Target (a DUF695 domain-containing protein): MSDADESVSAMETPIAPESGDEEHAVIAHFRLASGGFGEADQRELVYEAEQAMAAAVEAADVGEVDGNEFGGGEAVVYAYGPDADALFKVMESTLRGLPFRPAHVVLRRGDGESRLDL

Starting binder (a 94-residue minibinder): SEENRKEFIEALKPLAERLIVINPELRKEGEMKLSFEGKPNIKFKYKDGKISVSGIVEEKLDEDGILLKLEFEGKRFVIYRRDGKFYLRFRKLR

Predicted starting complex, target first:
């Protein structure tokens, strides 16, 4: 028996809210019309947005843009910091500028999560 | 299965895209190999802005779970299967 049973091979499949009880998160989800991993130009738009947000979040000292995920016809961007609302305030215009819909953001705070459609 | 192999290969393309961004030296080589935790080598060929991928892992492509894990220059990449779908996840190492 593998010890991976608990986390499915120690894999934190997308969005375990256990990334840190005290750390907040902004997790943005985008549907890619092409399905799967999207097209290269779609991924490039997400990469460019991620880089811009990472720079803005770092400059404002509100946290860190920590990564992304592609698959299942979706793109996901992860950011973490001490205050999800401050993170989102810095990221919002870039997230809303991406052309992929439907899209939503999960704002994770210490006491729970909320969802905001874009 | 052949569908799952095709899907896994499709995940390798965006992985290679990110590796080349992280280390542009990979672009200078016509072909490179990466070794993953006892898995067969995967070869990337970069030519004229296109990435092709060869080499392969066939075991367990039909089971959910982690299919490939790579740590490269402070970053972690995972290809995994969940509910019959393939995902590529990228995270910074802390």
């Amino acid at each position: 028996m593998s010890d991976a049973d608990e986390s499915v091979s120690a894999m934190e499949t997308p969005i375990a809210p256990e990334s840190g009880d005290e750390e907040h998160a902004v997790i943005a989800h985008f549907r890619l019309a092409s399905g799967g991993f999207g097209e290269a130009d779609q991924r490039e738009l997400v990469y460019e947005a991620e880089q811009a947000m990472a720079a803005a979040v770092e400059a404002a000292d509100v946290g860190e843009v920590d990564g992304n995920e592609f698959g299942g016809g979706e793109a996901v961007v992860y950011a973490y910091g001490p205050d999800a609302d401050a993170l989102f305030k810095v990221m919002e215009s870039t997230l809303r500028g991406l052309p992929f819909r439907p899209a939503h953001v999960v704002l994770r705070r210490g006491d729970g999560e909320s969802r905001l459609d874009l | 299965s052949e569908e799952n192999r095709k899907e896994f290969i499709e995940a390798l393309k965006p992985l290679a895209e990110r590796l080349i961004v992280i280390n542009p030296e990979l672009r200078k080589e016509g072909e490179m190999k990466l070794s993953f935790e006892g898995k067969p080598n995967i070869k990337f060929k970069y030519k004229d802005g296109k990435i092709s991928v060869s080499g392969i892992v066939e075991e367990k492509l039909d089971e959910d779970g982690i299919l490939l894990k790579l740590e490269f220059e402070g970053k972690r990449f995972v290809i995994y299967r969940r509910d019959g779908k393939f995902y590529l996840r990228f995270r910074k190492l802390r």

The site centers on a target strand running from Glu64 to Gly71, rich in acidic residues, which pairs backbone to backbone with the binder's fifth strand. Beside it, target Phe37, Arg43 and Tyr47 meet the binder's first helix. All structures and effects described here are computed predictions, judged at the interface, and none is measured. Each mutant is made from and compared with the current lead, initially the starting binder.

## Val21→Glu

Binder Val21, in the first helix, has no lasting contact with the target. With glutamate here, predicted binding is essentially unchanged, and the starting binder remains the lead. The new side chain only grazes target Gln51, while binder Lys92 loses a hydrogen bond to the backbone of target Val65.

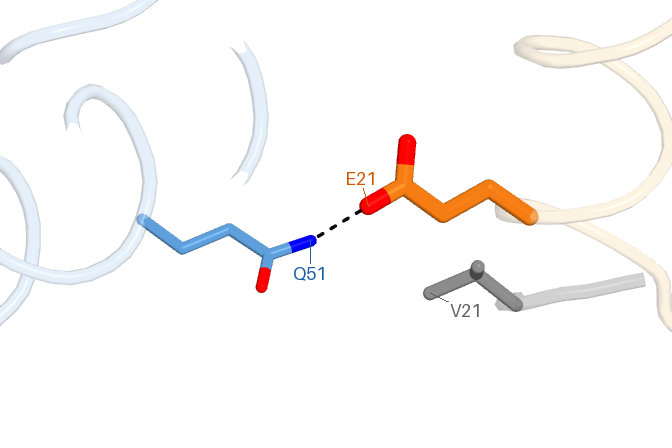
Val21→Glu near target Gln51, with the old side chain in gray, the new one in orange and the target residue in blue. The close-ups each come from a single predicted structure, whose polar contacts are dashed; the text goes by what most predictions agree on, which may be fewer bonds.

## Val21→Glu and Phe90→Glu

The same mutation is now paired with one in the fifth strand, where binder Phe90 rests against target Gly67 and Asn68 and pairs with the Asn68 backbone. Predicted binding is improved, and both mutations enter the current lead.

Glu90 keeps the backbone pairing and adds a hydrogen bond to Asn68. Since Val21→Glu alone makes little difference, the gain probably comes from position 90. The new bond may outweigh the cost of placing binder Glu90 near target Glu50, and binder Glu21 near target Glu44.

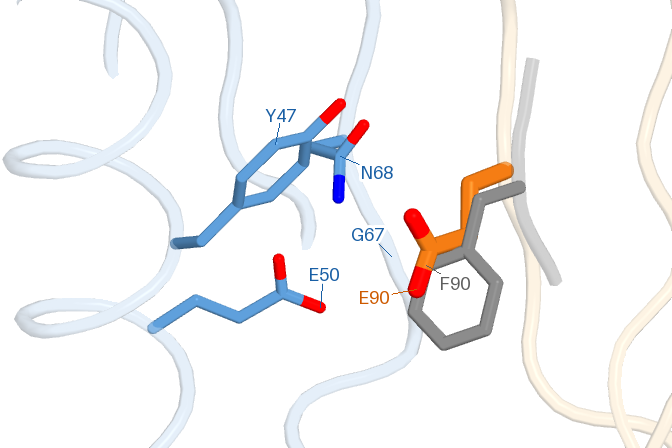
Phe90→Glu among target Tyr47, Glu50, Gly67 and Asn68.

## Ser54→Asp

Binder Ser54 lies in the second strand and does not engage the target. The mutation is computed to be neutral and is not kept. Aspartate finds no partner either, which probably explains why the added charge matters little.

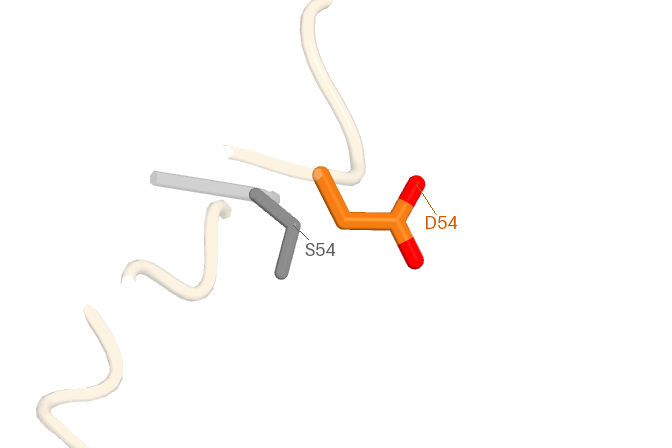
Ser54→Asp, with the earlier binder superimposed on the new pose.

## Glu17→Gly and Arg18→Ile

In the binder's first helix, Glu17 forms a salt bridge with target Arg43, and Arg18 lies against target Tyr47. This mutant is predicted to bind more weakly and is set aside. Ile18 still meets Tyr47, but Gly17 loses the salt bridge. That loss and glycine's tendency to loosen helices are plausible causes, although neither mutation is tested alone.

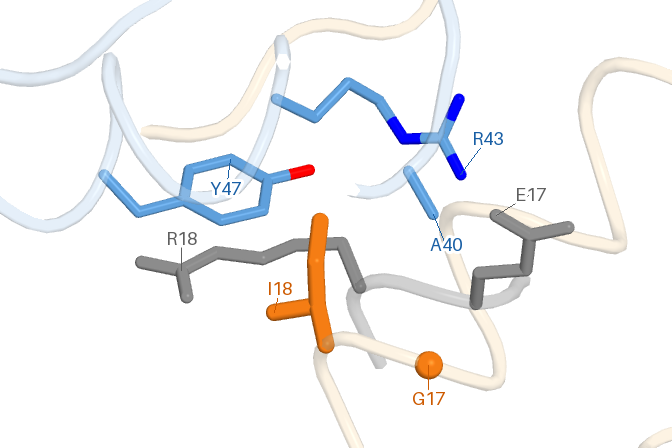
Glu17→Gly and Arg18→Ile beside target Ala40, Arg43 and Tyr47.

## Arg18→Ser and Arg89→Phe

Binder Arg18 contacts target Tyr47. In the fifth strand, binder Arg89 forms a salt bridge with target Glu69 and hydrogen bonds with target Tyr78 and the Ile15 backbone. Predicted binding is reduced, so both arginines stay.

Ser18 scarcely reaches Tyr47, and Phe89 touches the old partners of Arg89 without replacing its polar bonds. Either loss could be responsible. Binder Glu21 and Glu90 no longer sit close to like charges, but this apparently does not compensate.

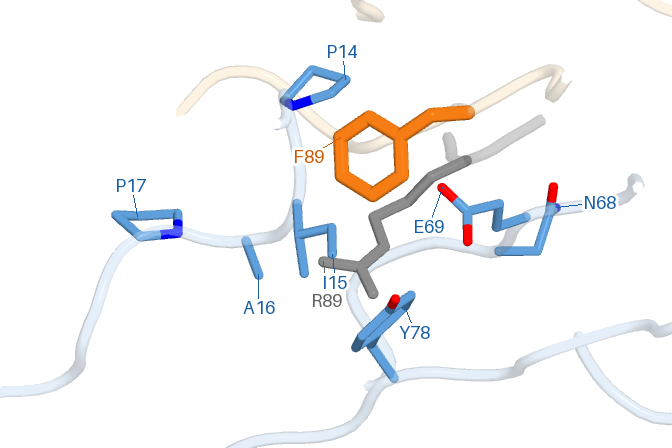
Arg89→Phe with target residues including Ile15, Glu69 and Tyr78.

## Glu10→Asp and Leu88→Phe

Binder Glu10, in the first helix, brushes target Phe37. Binder Leu88, in the fifth strand, leans on the same ring and pairs with the backbone of target Phe70. By the model, the mutant is about as likely to bind as the lead, which stands. Both replacements preserve these contacts. Elsewhere, Phe37 gains contact with binder Phe86 and loses it with binder Pro14, perhaps an even trade.

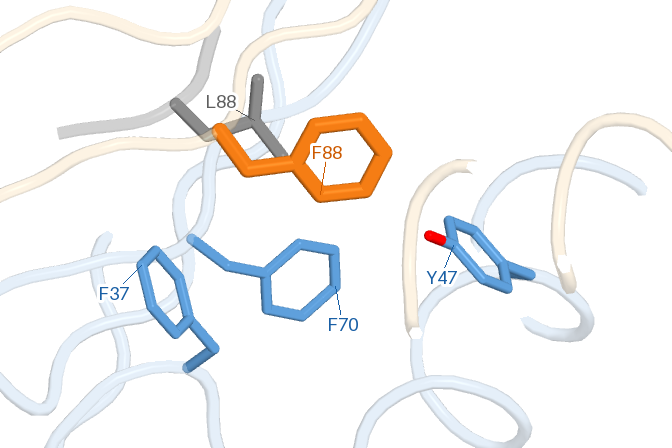
Leu88→Phe near target Phe37, Tyr47 and Phe70.

## Glu90→Leu and Arg94→Leu

Binder Glu90 hydrogen-bonds to target Asn68 while lying near target Glu50, and the binder's terminal Arg94 lightly touches target Glu64. The pair of mutations is computed to be unfavorable and is dropped.

Leu90 retains the backbone pairing but lacks the extra bond to Asn68, and Leu94 makes no stable contact. Together with the earlier phenylalanine, this suggests that a polar side chain suits position 90, though the change at 94 may contribute.

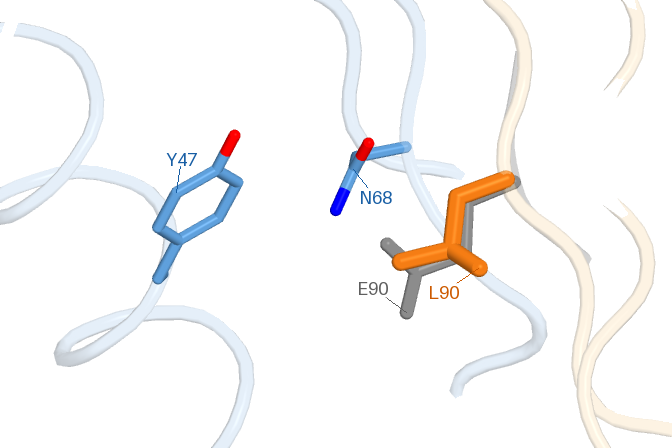
Glu90→Leu beside target Tyr47 and Asn68.

## Lys39→His and Pro40→Asn

These neighbors occupy a binder loop with no persistent target contact. Predicted binding is unchanged, and neither mutation is retained. The new residues also stay unengaged, so the loop seems to contribute little to the interface.

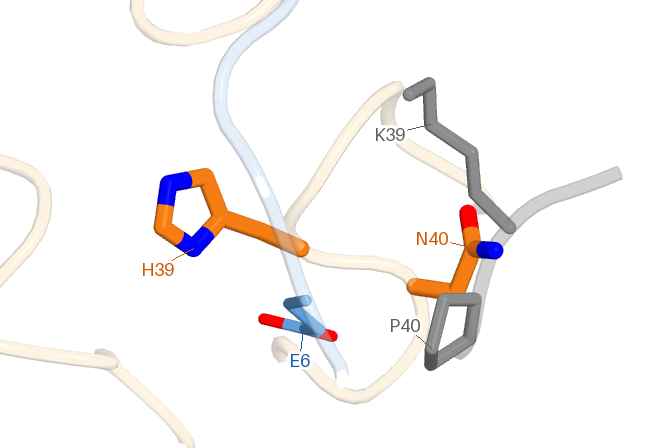
Lys39→His and Pro40→Asn near target Glu6, with the earlier binder overlaid on the new pose.

## Arg18→Lys

Binder Arg18, which rests on target Tyr47, is now changed alone. The mutant is predicted to bind about as tightly, and the lead keeps arginine. Lysine lies against the same ring, suggesting that a long side chain can serve here without arginine's guanidinium group.

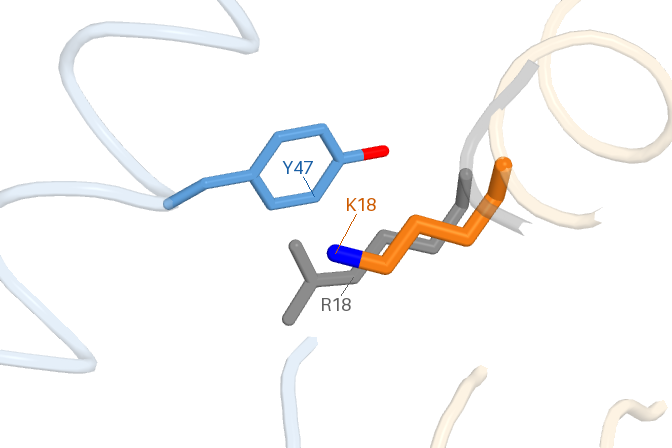
Arg18→Lys next to target Tyr47.

## Ile66→Val and Leu68→Ile

In the binder's third strand, Ile66 touches target Glu12 and Pro14 and shares a backbone hydrogen bond with Glu12, while Leu68 has no regular partner. The computed effect is negligible, and the lead stays. Val66 gives up those contacts and merely skims target Ser2, and Ile68 remains unengaged. The contacts with the target's amino-terminal stretch therefore appear dispensable.

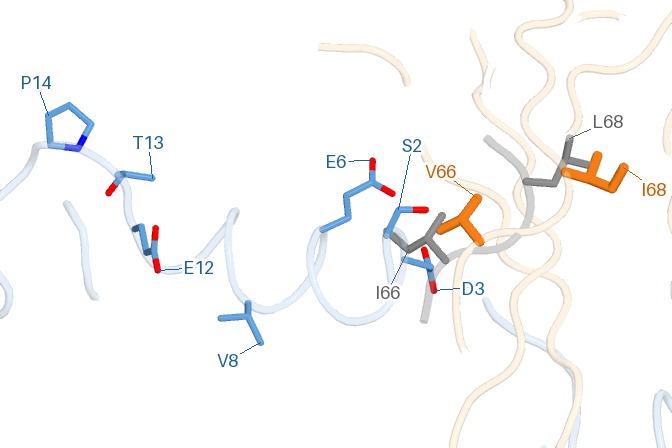
Ile66→Val and Leu68→Ile with target residues including Ser2, Glu12 and Pro14.

## Arg82→Ala

Binder Arg82, in the fourth strand, makes glancing contact with target Pro14. Trimming it to alanine leaves predicted binding unchanged, and the mutation is not adopted. The contact disappears, so it probably contributes little.

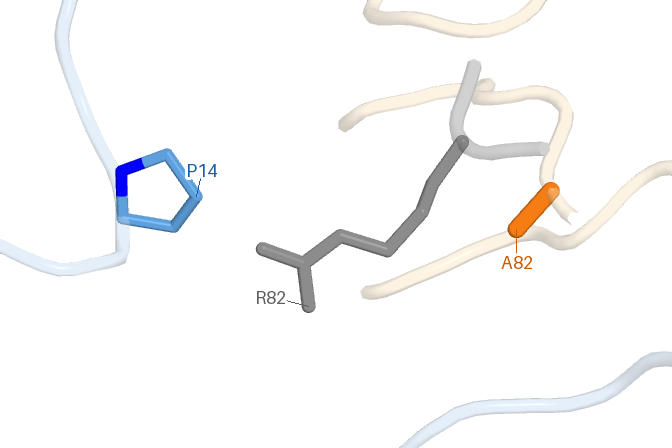
Arg82→Ala near target Pro14.

## Glu7→Arg

Binder Glu7, early in the first helix, just reaches target Phe37. Reversing its charge is computed to be neutral, and glutamate stays. Arg7 finds no steady partner. Binder Arg89 also loses its polar bonds to target Glu69 and Tyr78 while settling against the latter, a hint that those bonds are not indispensable.

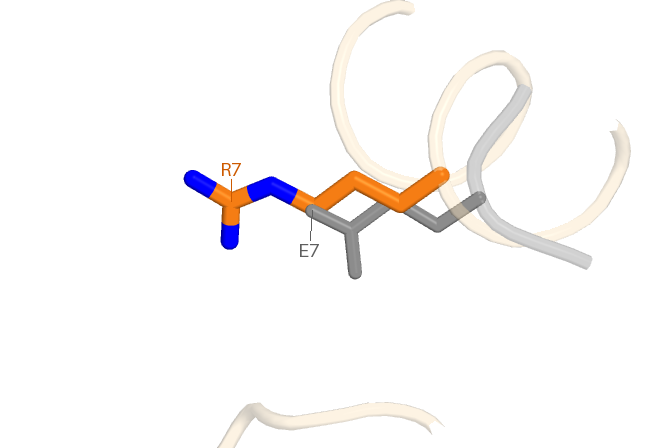
Glu7→Arg on the binder, with no target residue near enough to show.

## Arg94→Asn

Binder Arg94, at the end of the chain, grazes target Glu64. Predicted binding is about the same with asparagine, and the lead is retained. Asn94 makes a similarly light contact. A positive charge seems unnecessary here, which points toward position 90 as the cause of the earlier double-leucine result without proving it.

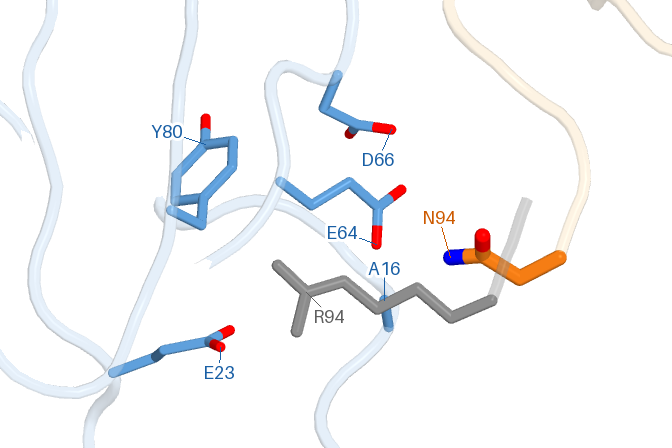
Arg94→Asn with target residues including Glu23, Glu64 and Asp66.

## Leu88→Asn

Binder Leu88 contacts target Phe37 and pairs with the backbone of target Phe70. The model finds this mutant neither more nor less likely to bind, so leucine remains. Asparagine keeps both interactions, as phenylalanine does. Tolerance of such different side chains suggests that the backbone does most of the work.

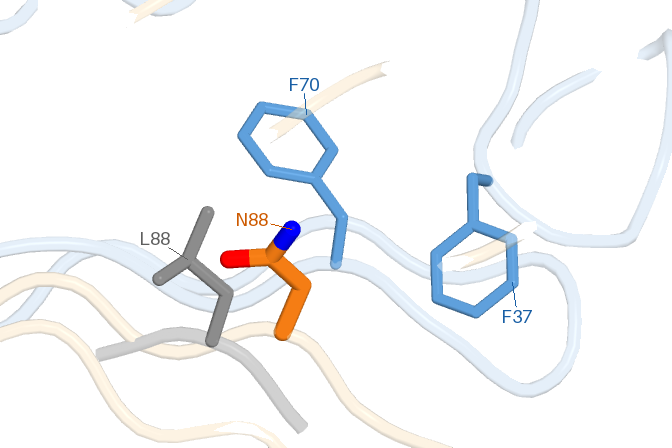
Leu88→Asn beside target Phe37 and Phe70.

## Glu90→Pro

Binder Glu90 sits in the middle of the paired strand, bonding to target Asn68 through both backbone and side chain. Predicted binding is sharply reduced, and the mutant is rejected. The model cannot place the binder reliably, so no new contacts can be read. Proline lacks an amide hydrogen and fits poorly within a strand, so it probably disrupts the pairing itself.

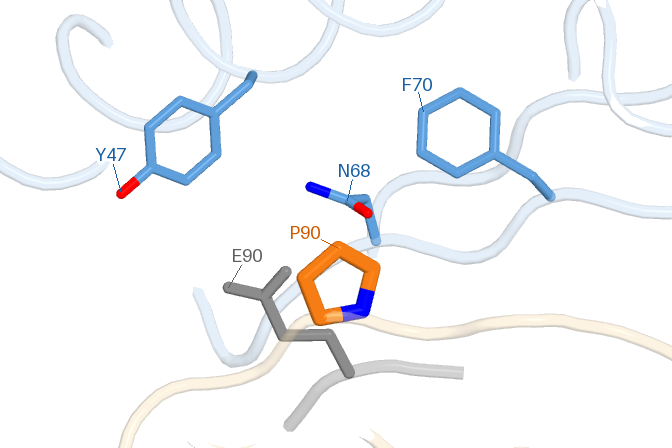
Glu90→Pro with target Tyr47, Asn68 and Phe70.

## Gly55→Glu and Val57→Asp

Both residues belong to a binder loop and have no sustained contact with the target. Predicted binding is unchanged, and the mutations are left behind. Neither acidic replacement gains a partner, consistent with a loop that plays little part in recognition.

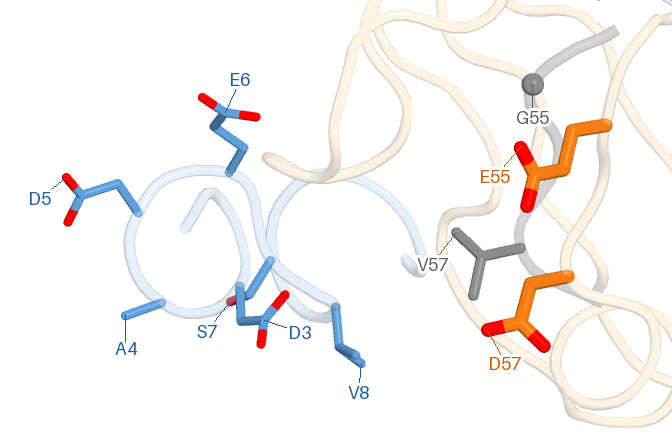
Gly55→Glu and Val57→Asp near the target segment from Asp3 to Val8.

## Pro40→Tyr and Tyr87→Leu

Binder Pro40 is an unengaged loop residue, whereas binder Tyr87, in the fifth strand, lies over target Glu69 and Gly71. The combination is computed to be neutral, and the lead holds. Tyr40 makes no lasting contact, and Leu87 covers the same target residues, so an aromatic ring appears optional at 87.

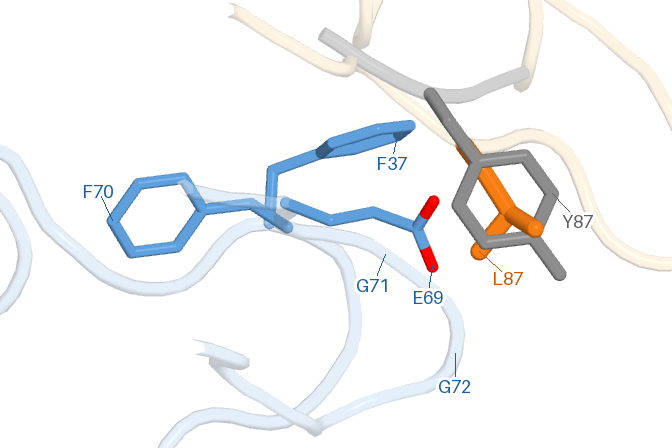
Tyr87→Leu beside target Phe37 and the stretch from Glu69 to Gly72.

## Pro14→Met

Binder Pro14, within the first helix, sits against target Phe37 and Arg43. The mutant is predicted to bind more tightly and becomes the current lead.

Met14 touches the same residues, but the binder shifts. Its Glu7 now rests on target Phe37 and its Tyr87 reaches target Gly72, while its Leu88 leaves Phe37. The longer, flexible side chain may fit this surface better, and removing proline may regularize the helix. The contacts do not distinguish these explanations.

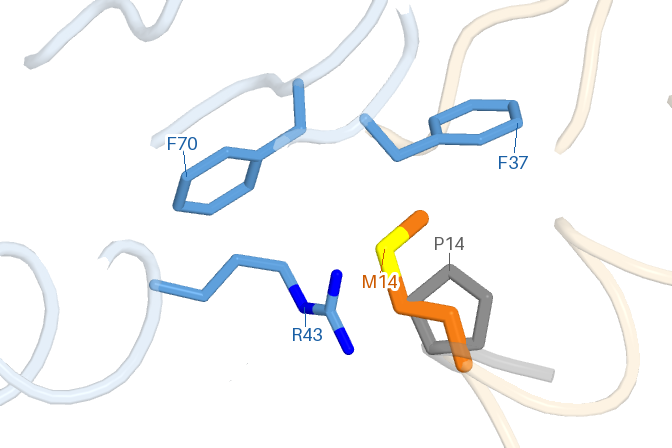
Pro14→Met among target Phe37, Arg43 and Phe70.

## Tyr80→Phe

Binder Tyr80, in the fourth strand, lies against target Glu69 and hydrogen-bonds to it. Removing the hydroxyl leaves predicted binding unchanged, and tyrosine is kept. Phe80 preserves the packing, and binder Arg82 forms a salt bridge with Glu69 that may offset the lost bond.

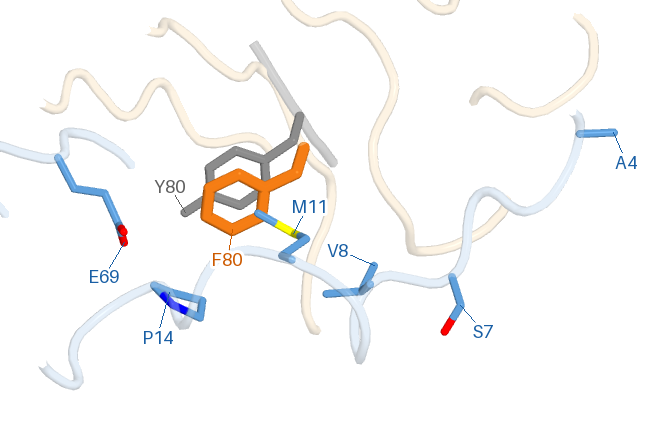
Tyr80→Phe with target residues including Met11, Pro14 and Glu69.

## What the target wants from a binder

The best design carries Val21→Glu, Phe90→Glu and Pro14→Met. Its interface is modelled with confidence, and its predicted binding is greatly improved over the start.

Final binder: SEENRKEFIEALKMLAERLIEINPELRKEGEMKLSFEGKPNIKFKYKDGKISVSGIVEEKLDEDGILLKLEFEGKRFVIYRRDGKFYLRERKLR

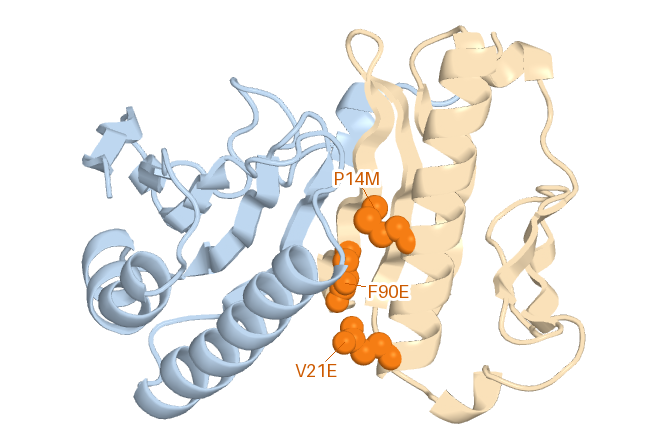
The final complex, with the target in pale blue, the binder in pale orange and the side chains that differ from the start as orange spheres.

Above all, the predictions favor an unbroken binder strand, with positions 88, 90 and 92 pairing to the backbones of target Phe70, Asn68 and Asp66. At 90 they favor glutamate, which offers Asn68 an additional hydrogen bond despite the nearby target Glu50. Basic residues at binder positions 89, 91 and 92 complement target Glu69, Asp66 and Glu64, although none is tested alone. Binder position 87 accepts tyrosine or leucine, and 88 accepts aliphatic, aromatic or amide side chains.

On the binder's helix, the predictions favor methionine over proline at 14, against target Phe37 and Arg43. They also support glutamate at 17 to pair with Arg43, and a long side chain such as arginine or lysine at 18 to cover target Tyr47. Binder Glu21 shows no benefit by itself, and the tested changes in the internal loops and the second to fourth strands make little difference.

The clearest thing to avoid is proline at binder position 90. Predicted binding also falls when glycine at 17 accompanies isoleucine at 18, when serine at 18 accompanies phenylalanine at 89, and when leucines occupy both 90 and 94. Each of these pairs gives up polar bonds to the target, so the safer choice, by the model, is to preserve those bonds along with the strand pairing.